Researcher: This site on a DUF6966 domain-containing protein mixes greasy helical side chains with polar and charged ones. How does a nanobody cover the former while satisfying the latter?

The target: MKQTDIYTEALICLRSILLADHPEFQNWIDWLERDIEDWNQRREVAHHLQAYGGMSSFNDLPSMRGNHNYIFGFLKSVCYAFGHLYGKREGISPEALMEECLHDVEQAAYHPHKALNRAIAQHLVQGDLQENLDRL

The starting nanobody: QVQLVQSGGGLVQAGGSLRLSCAASVRIEDILLMGWYRQAPGKQRELVADIDSDGDTYYADSGKGRFTISRDNAKNTVYLQMNRLKPEDTAVYYCHALYADGLIGSAWGQGTQVTVSS

Computed backbone of the complex, before any changes:
Amino acid sequence: MKQTDIYTEALICLRSILLADHPEFQNWIDWLERDIEDWNQRREVAHHLQAYGGMSSFNDLPSMRGNHNYIFGFLKSVCYAFGHLYGKREGISPEALMEECLHDVEQAAYHPHKALNRAIAQHLVQGDLQENLDRL
Amino acid sequence: QVQLVQSGGGLVQAGGSLRLSCAASVRIEDILLMGWYRQAPGKQRELVADIDSDGDTYYADSGKGRFTISRDNAKNTVYLQMNRLKPEDTAVYYCHALYADGLIGSAWGQGTQVTVSS
Repeated sequence: MKQTDIYTEALICLRSILLADHPEFQNWIDWLERDIEDWNQRREVAHHLQAYGGMSSFNDLPSMRGNHNYIFGFLKSVCYAFGHLYGKREGISPEALMEECLHDVEQAAYHPHKALNRAIAQHLVQGDLQENLDRL
Repeated sequence: QVQLVQSGGGLVQAGGSLRLSCAASVRIEDILLMGWYRQAPGKQRELVADIDSDGDTYYADSGKGRFTISRDNAKNTVYLQMNRLKPEDTAVYYCHALYADGLIGSAWGQGTQVTVSS
């Protein structure tokens, strides 16, 4: 099995959910594809961070369908946290930083359902969350 | 496969109360999240309340302050206590669970009608 880094996996899951639930938002689907490319090729996060500013931003998307909504909300917060912290923490690898972000967002008071978030984080780290999305 | 069996709906006058029950086929301590959705005629299914395995609860605005979700681990059952019912609460109520089964799985109960007369 090809090992995809955790941040890439999170972006892919966000894109997959958006494609499944709101294919009319091709602009954001394409936006996430570029985010994945920027990270994989250049270790850049600036484009993803721009998604969260202003009107009609990534935060203004309608709710995802059913169970996808829980996963989308959690991963969005995790990727936002990672984007703001990457390059600012000394002596930490991107993988270790993602694990810290997963834990911190899991524990944040504004993210209810800690047990569910813990399970989402586990599957993201294990690399099988994308397979899970098709079952949900 | 998790199975969810609902009970406790019915017809009630406005201002009255009902308690909905949802029994799970597995230990609810092992279920990641359980909750209640409702669907009124001509509307989309909407979240009402949920509770996770740590006991953290969420309430949608439509029932906040009137509805209480709780669990009884010994009976593998989650309850929705609905007080001060309004005609607008008339809907089919569905129990919902997210659970671990290698991957995250989901299950729905069969639905129960709640009718609130004016």

Modeller: All structures and binding outcomes here come from computation, and none is measured. Numbering runs sequentially along each chain, with no antibody scheme. Mutations are always in the nanobody, and each round is judged against the parent sequence, the best design so far.

Researcher: What does Leu32 to Trp do in CDR1?

Modeller: It is predicted to diminish binding. Leu32 rests on the target's Ala115, Leu116 and Ala119, whereas the Trp variant has no reliable placement. An indole may be too bulky against that helix.

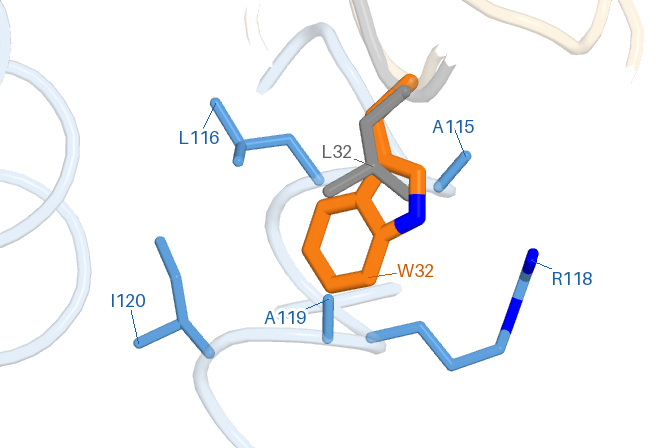
Leu32 to Trp, overlaid on the parent pose near target Ala115, Leu116 and Ala119, with the old side chain gray, the new orange and the target blue. Throughout, dashed lines are the polar contacts of just the one model drawn; the text follows the consensus of the predictions, so the two can differ.

Researcher: And Asp50 to Ser in CDR2, with Gly102 to Met in CDR3?

Modeller: The pair is expected to hurt. Asp50 hydrogen-bonds to target Tyr70 and His113, and Gly102's backbone to target His123. The variant's pose is uncertain, and neither mutation can be singled out.

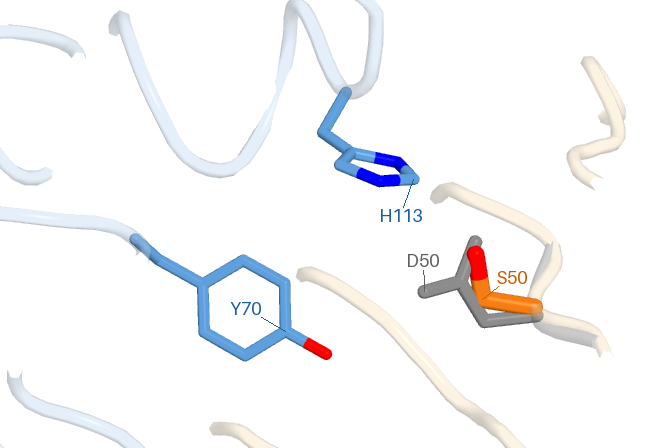
Asp50 to Ser, overlaid on the parent pose beside target Tyr70 and His113.

Researcher: What about Asp52 to Tyr in CDR2 and Gly105 to Tyr in CDR3?

Modeller: That variant is inferior by the score. Asp52 lies against target His113 and hydrogen-bonds to the Lys114 backbone, while Gly105 grazes target Leu136. No dependable pose emerges, and either new ring could be crowding the interface.

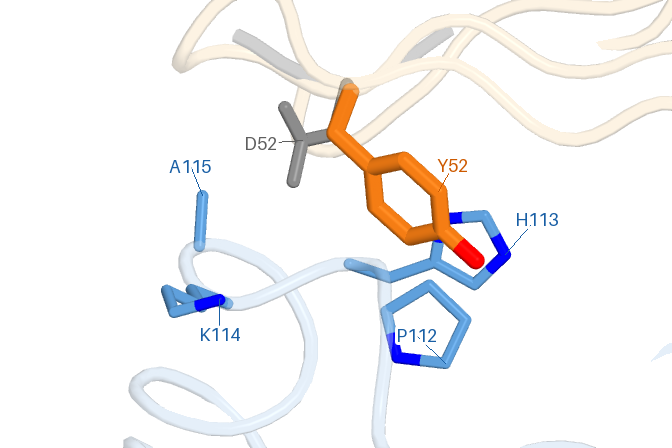
Asp52 to Tyr, overlaid on the parent pose near target His113 and Lys114.

Researcher: Suppose Leu32 goes to Ile.

Modeller: This is predicted to boost binding greatly, and becomes the parent sequence. Of Leu's three target partners, Ile keeps only Leu116. Elsewhere, Asp50 settles against target Tyr70, and Asp52 gains packing and a backbone hydrogen bond with target Ala115. Nanobody Tyr37 loses its hydrogen bond to Tyr70, and Leu98 leaves Tyr70 and Leu116. Perhaps Ile's shape lets CDR2 seat better, though these trades hardly explain so large a gain.

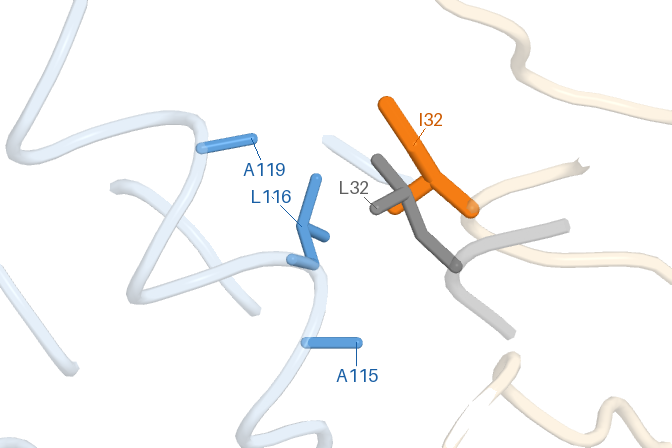
Leu32 to Ile beside target Ala115, Leu116 and Ala119.

Researcher: How does Ser106 to Thr fare in CDR3?

Modeller: It is expected to help, so it is carried forward. In the parent, Ser106 only brushes target Arg135. Thr also brushes Leu136, and nanobody Leu98 regains target Leu116. The added methyl may steady the loop.

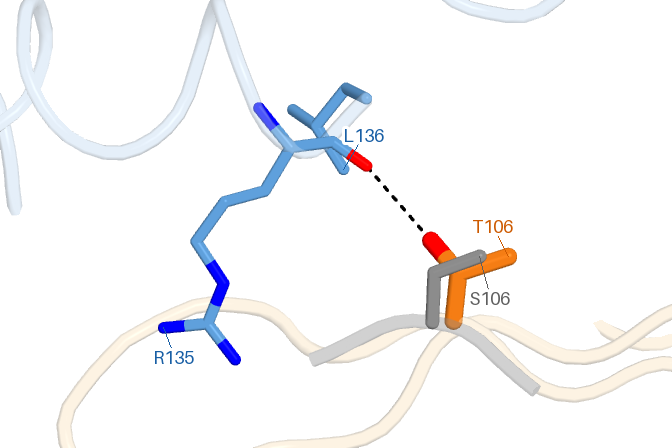
Ser106 to Thr near target Arg135 and Leu136.

Researcher: And Asp50 to Thr?

Modeller: By the score it is far inferior. Asp50 both packs against and hydrogen-bonds to target Tyr70 and His113, and with Thr the pose is unresolved. A lone hydroxyl probably cannot replace a carboxylate serving two partners, which also fits the earlier Ser variant.

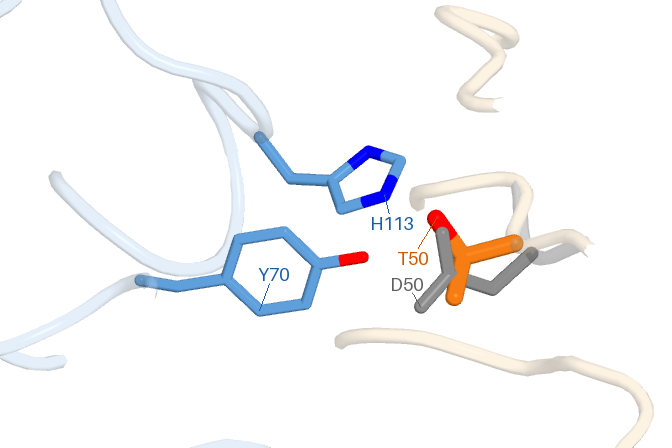
Asp50 to Thr, overlaid on the parent pose beside target Tyr70 and His113.

Researcher: What happens with Leu33 to Lys in CDR1?

Modeller: Binding is predicted to diminish. Lys keeps Leu's contacts with target Tyr70 and His113 and adds a hydrogen bond to target Asn67, but nanobody His96 loses its own bond to Asn67. That exchange may not repay the cost of burying a charge.

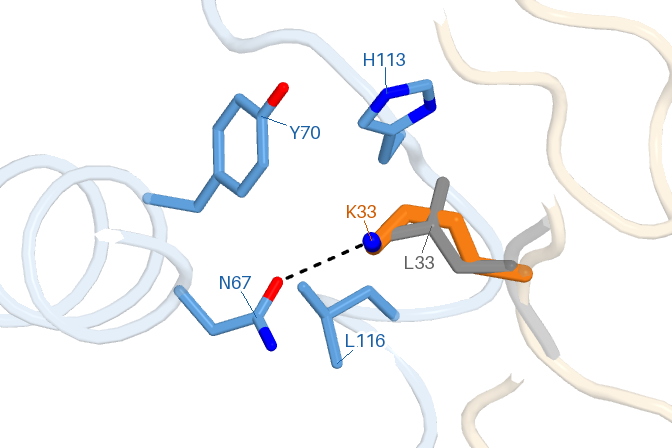
Leu33 to Lys among target Asn67, Tyr70 and His113.

Researcher: Does Asp56 to Asn matter in CDR2?

Modeller: It is expected to hurt. The backbone hydrogen bond with target His113 survives, but packing on His113 and the bond to the target's Lys114 backbone go, although nanobody Thr106 gains packing on target Leu136. The charged carboxylate is plausibly the better acceptor here.

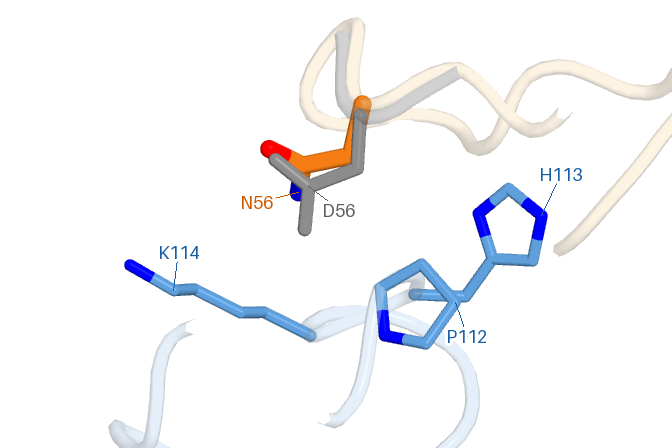
Asp56 to Asn near target Pro112, His113 and Lys114.

Researcher: What if Leu33 to Thr accompanies Asp56 to Asn?

Modeller: Together they are predicted to diminish binding sharply. Both parent residues touch target His113, and the variant cannot be placed with confidence. Asn56 alone costs less, suggesting that Thr adds harm, perhaps by covering target Tyr70 and His113 poorly.

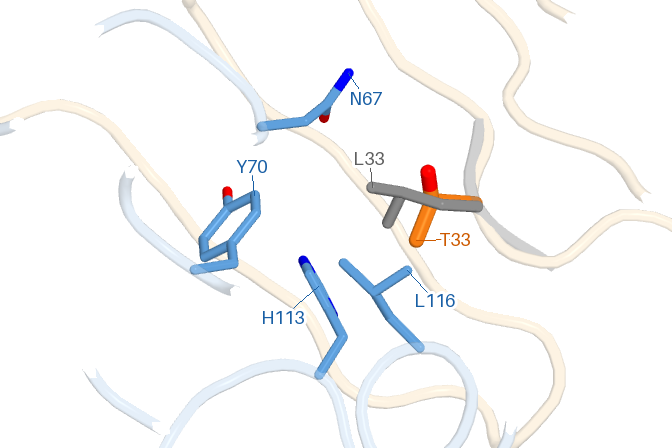
Leu33 to Thr, overlaid on the parent pose near target Tyr70 and His113.

Researcher: And Leu98 to Ile in CDR3?

Modeller: The result is far inferior by the score. Leu spans target Asn67, Leu116 and Leu136, while Ile misses Leu136. Nanobody Asp50 and Tyr58 also lose packing on target Tyr70, although Asp101 gains a salt bridge to target Arg135. Branching nearer the backbone may shorten the reach and shift the whole interface.

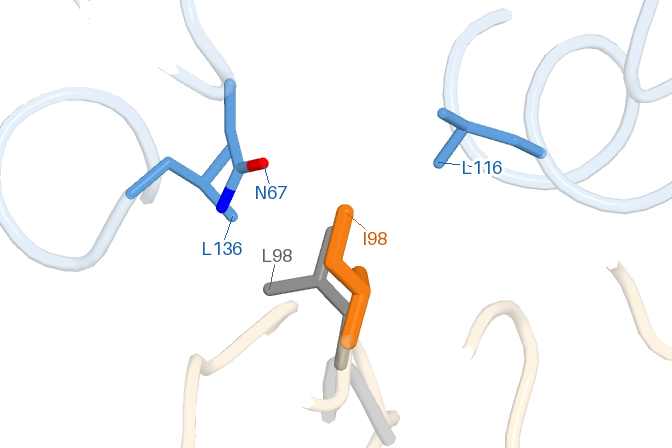
Leu98 to Ile among target Asn67, Leu116 and Leu136.

Researcher: What of Ile104 to Leu with Gly105 to Gln, both in CDR3?

Modeller: This combination is expected to help, and both enter the parent sequence. Leu104 retains packing on target His123, Asn132 and Leu136 and the backbone hydrogen bond to Asn132, adding another to Arg135. Gln105 skims target Leu136 as well as Arg135, which Gly already grazes. Nanobody Thr106 gains packing on Leu136, while Leu103 leaves target Asp128. The loop may fit the target's C-terminal end better, but the credit cannot be divided.

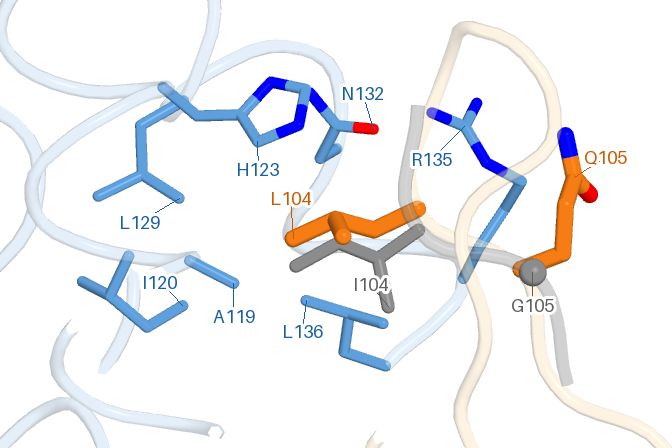
Ile104 to Leu and Gly105 to Gln near target His123, Asn132, Arg135 and Leu136.

Researcher: How about Ile32 to Arg?

Modeller: A large drop in binding is predicted. Ile sits on target Leu116, whereas the Arg variant finds no convincing pose. Taken with Trp, this suggests that the spot suits a compact, nonpolar side chain.

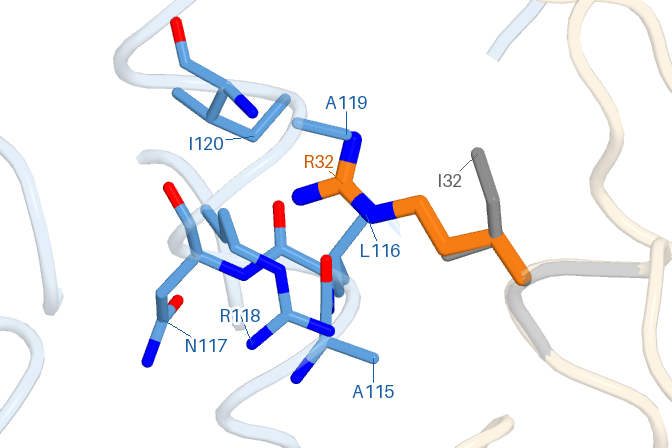
Ile32 to Arg, overlaid on the parent pose near target Ala115, Leu116 and Ala119.

Researcher: And Leu103 to Phe in CDR3?

Modeller: The score is about level, so Leu stays. Both side chains lie against target Asn132 and Arg135, and the ring finds no new partner.

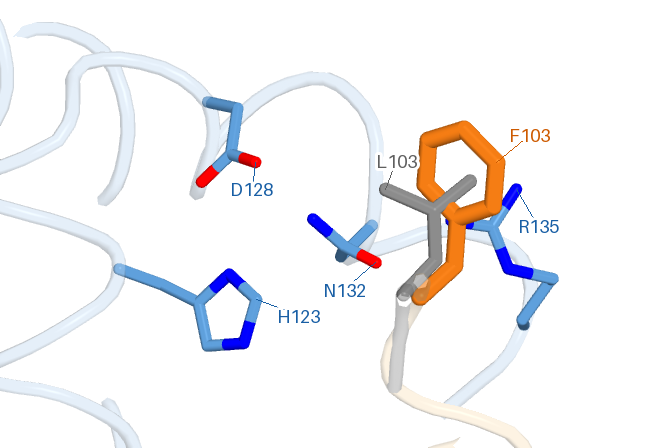
Leu103 to Phe beside target Asn132 and Arg135.

Researcher: What follows from Leu98 to Trp with Leu104 to Val?

Modeller: They are expected to hurt badly. Both leucines contact target Leu136 in the parent, and the variant lacks a trustworthy pose. Trp might overfill its space or Val underfill its own, but this round cannot say which.

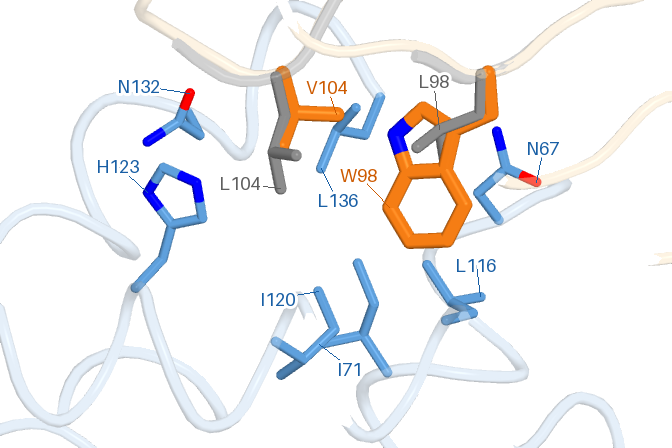
Leu98 to Trp and Leu104 to Val, overlaid on the parent pose near target Leu116, His123, Asn132 and Leu136.

Researcher: And Leu103 to Glu?

Modeller: Predicted binding is essentially unchanged, and Leu again stays. Glu keeps packing on target Arg135 and forms a salt bridge with it, but loses Asn132. Gain and loss may cancel at this apparently tolerant position.

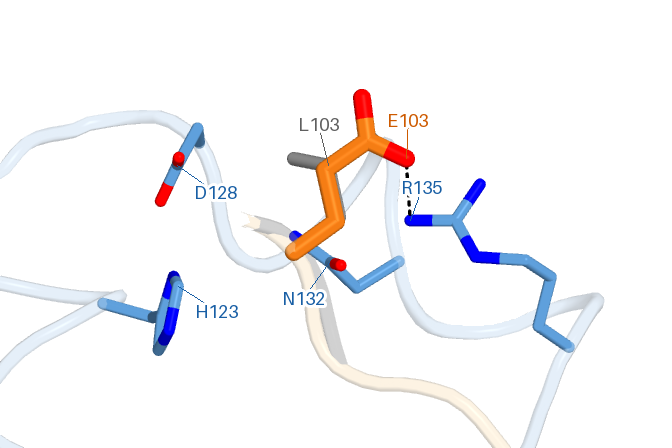
Leu103 to Glu near target Asn132 and Arg135.

Researcher: Which design comes out best overall?

Modeller: The one carrying Ile32, Leu104, Gln105 and Thr106. It is far superior to the start by the score, with a confidently predicted interface.

Its sequence: QVQLVQSGGGLVQAGGSLRLSCAASVRIEDIILMGWYRQAPGKQRELVADIDSDGDTYYADSGKGRFTISRDNAKNTVYLQMNRLKPEDTAVYYCHALYADGLLQTAWGQGTQVTVSS

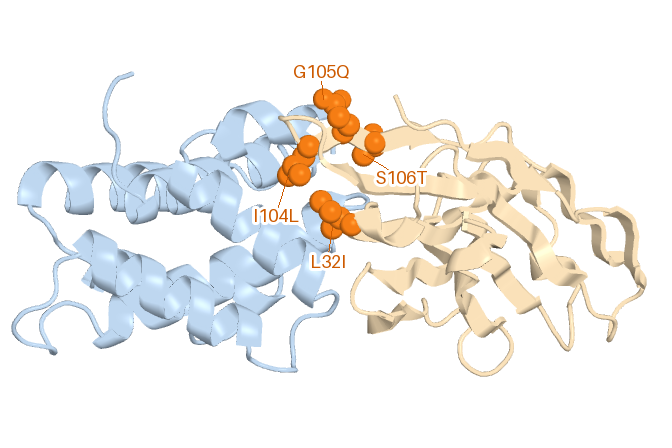
The final complex, with the target pale blue, the nanobody pale orange and side chains that differ from the start as orange spheres.

Researcher: So what does this target want from a binder?

Modeller: The predictions favor carboxylates in CDR2: Asp50 for target Tyr70 and His113, and Asp56 for the Lys114 backbone. Asp52 also bonds to that backbone stretch and Asp54 pairs with target Arg118, though neither is tested alone.

They also favor precisely shaped aliphatic side chains: Ile32 on target Leu116, Leu33 on Tyr70 and His113, and Leu98 reaching both Leu116 and Leu136. Around the target's C-terminal end they prefer Thr106, and Leu104 together with Gln105, while nanobody position 103 accepts Leu, Phe or Glu. They argue against bulk or positive charge at nanobody position 32, Lys at 33, Ile at 98, and the neutral replacements tried for Asp50 and Asp56.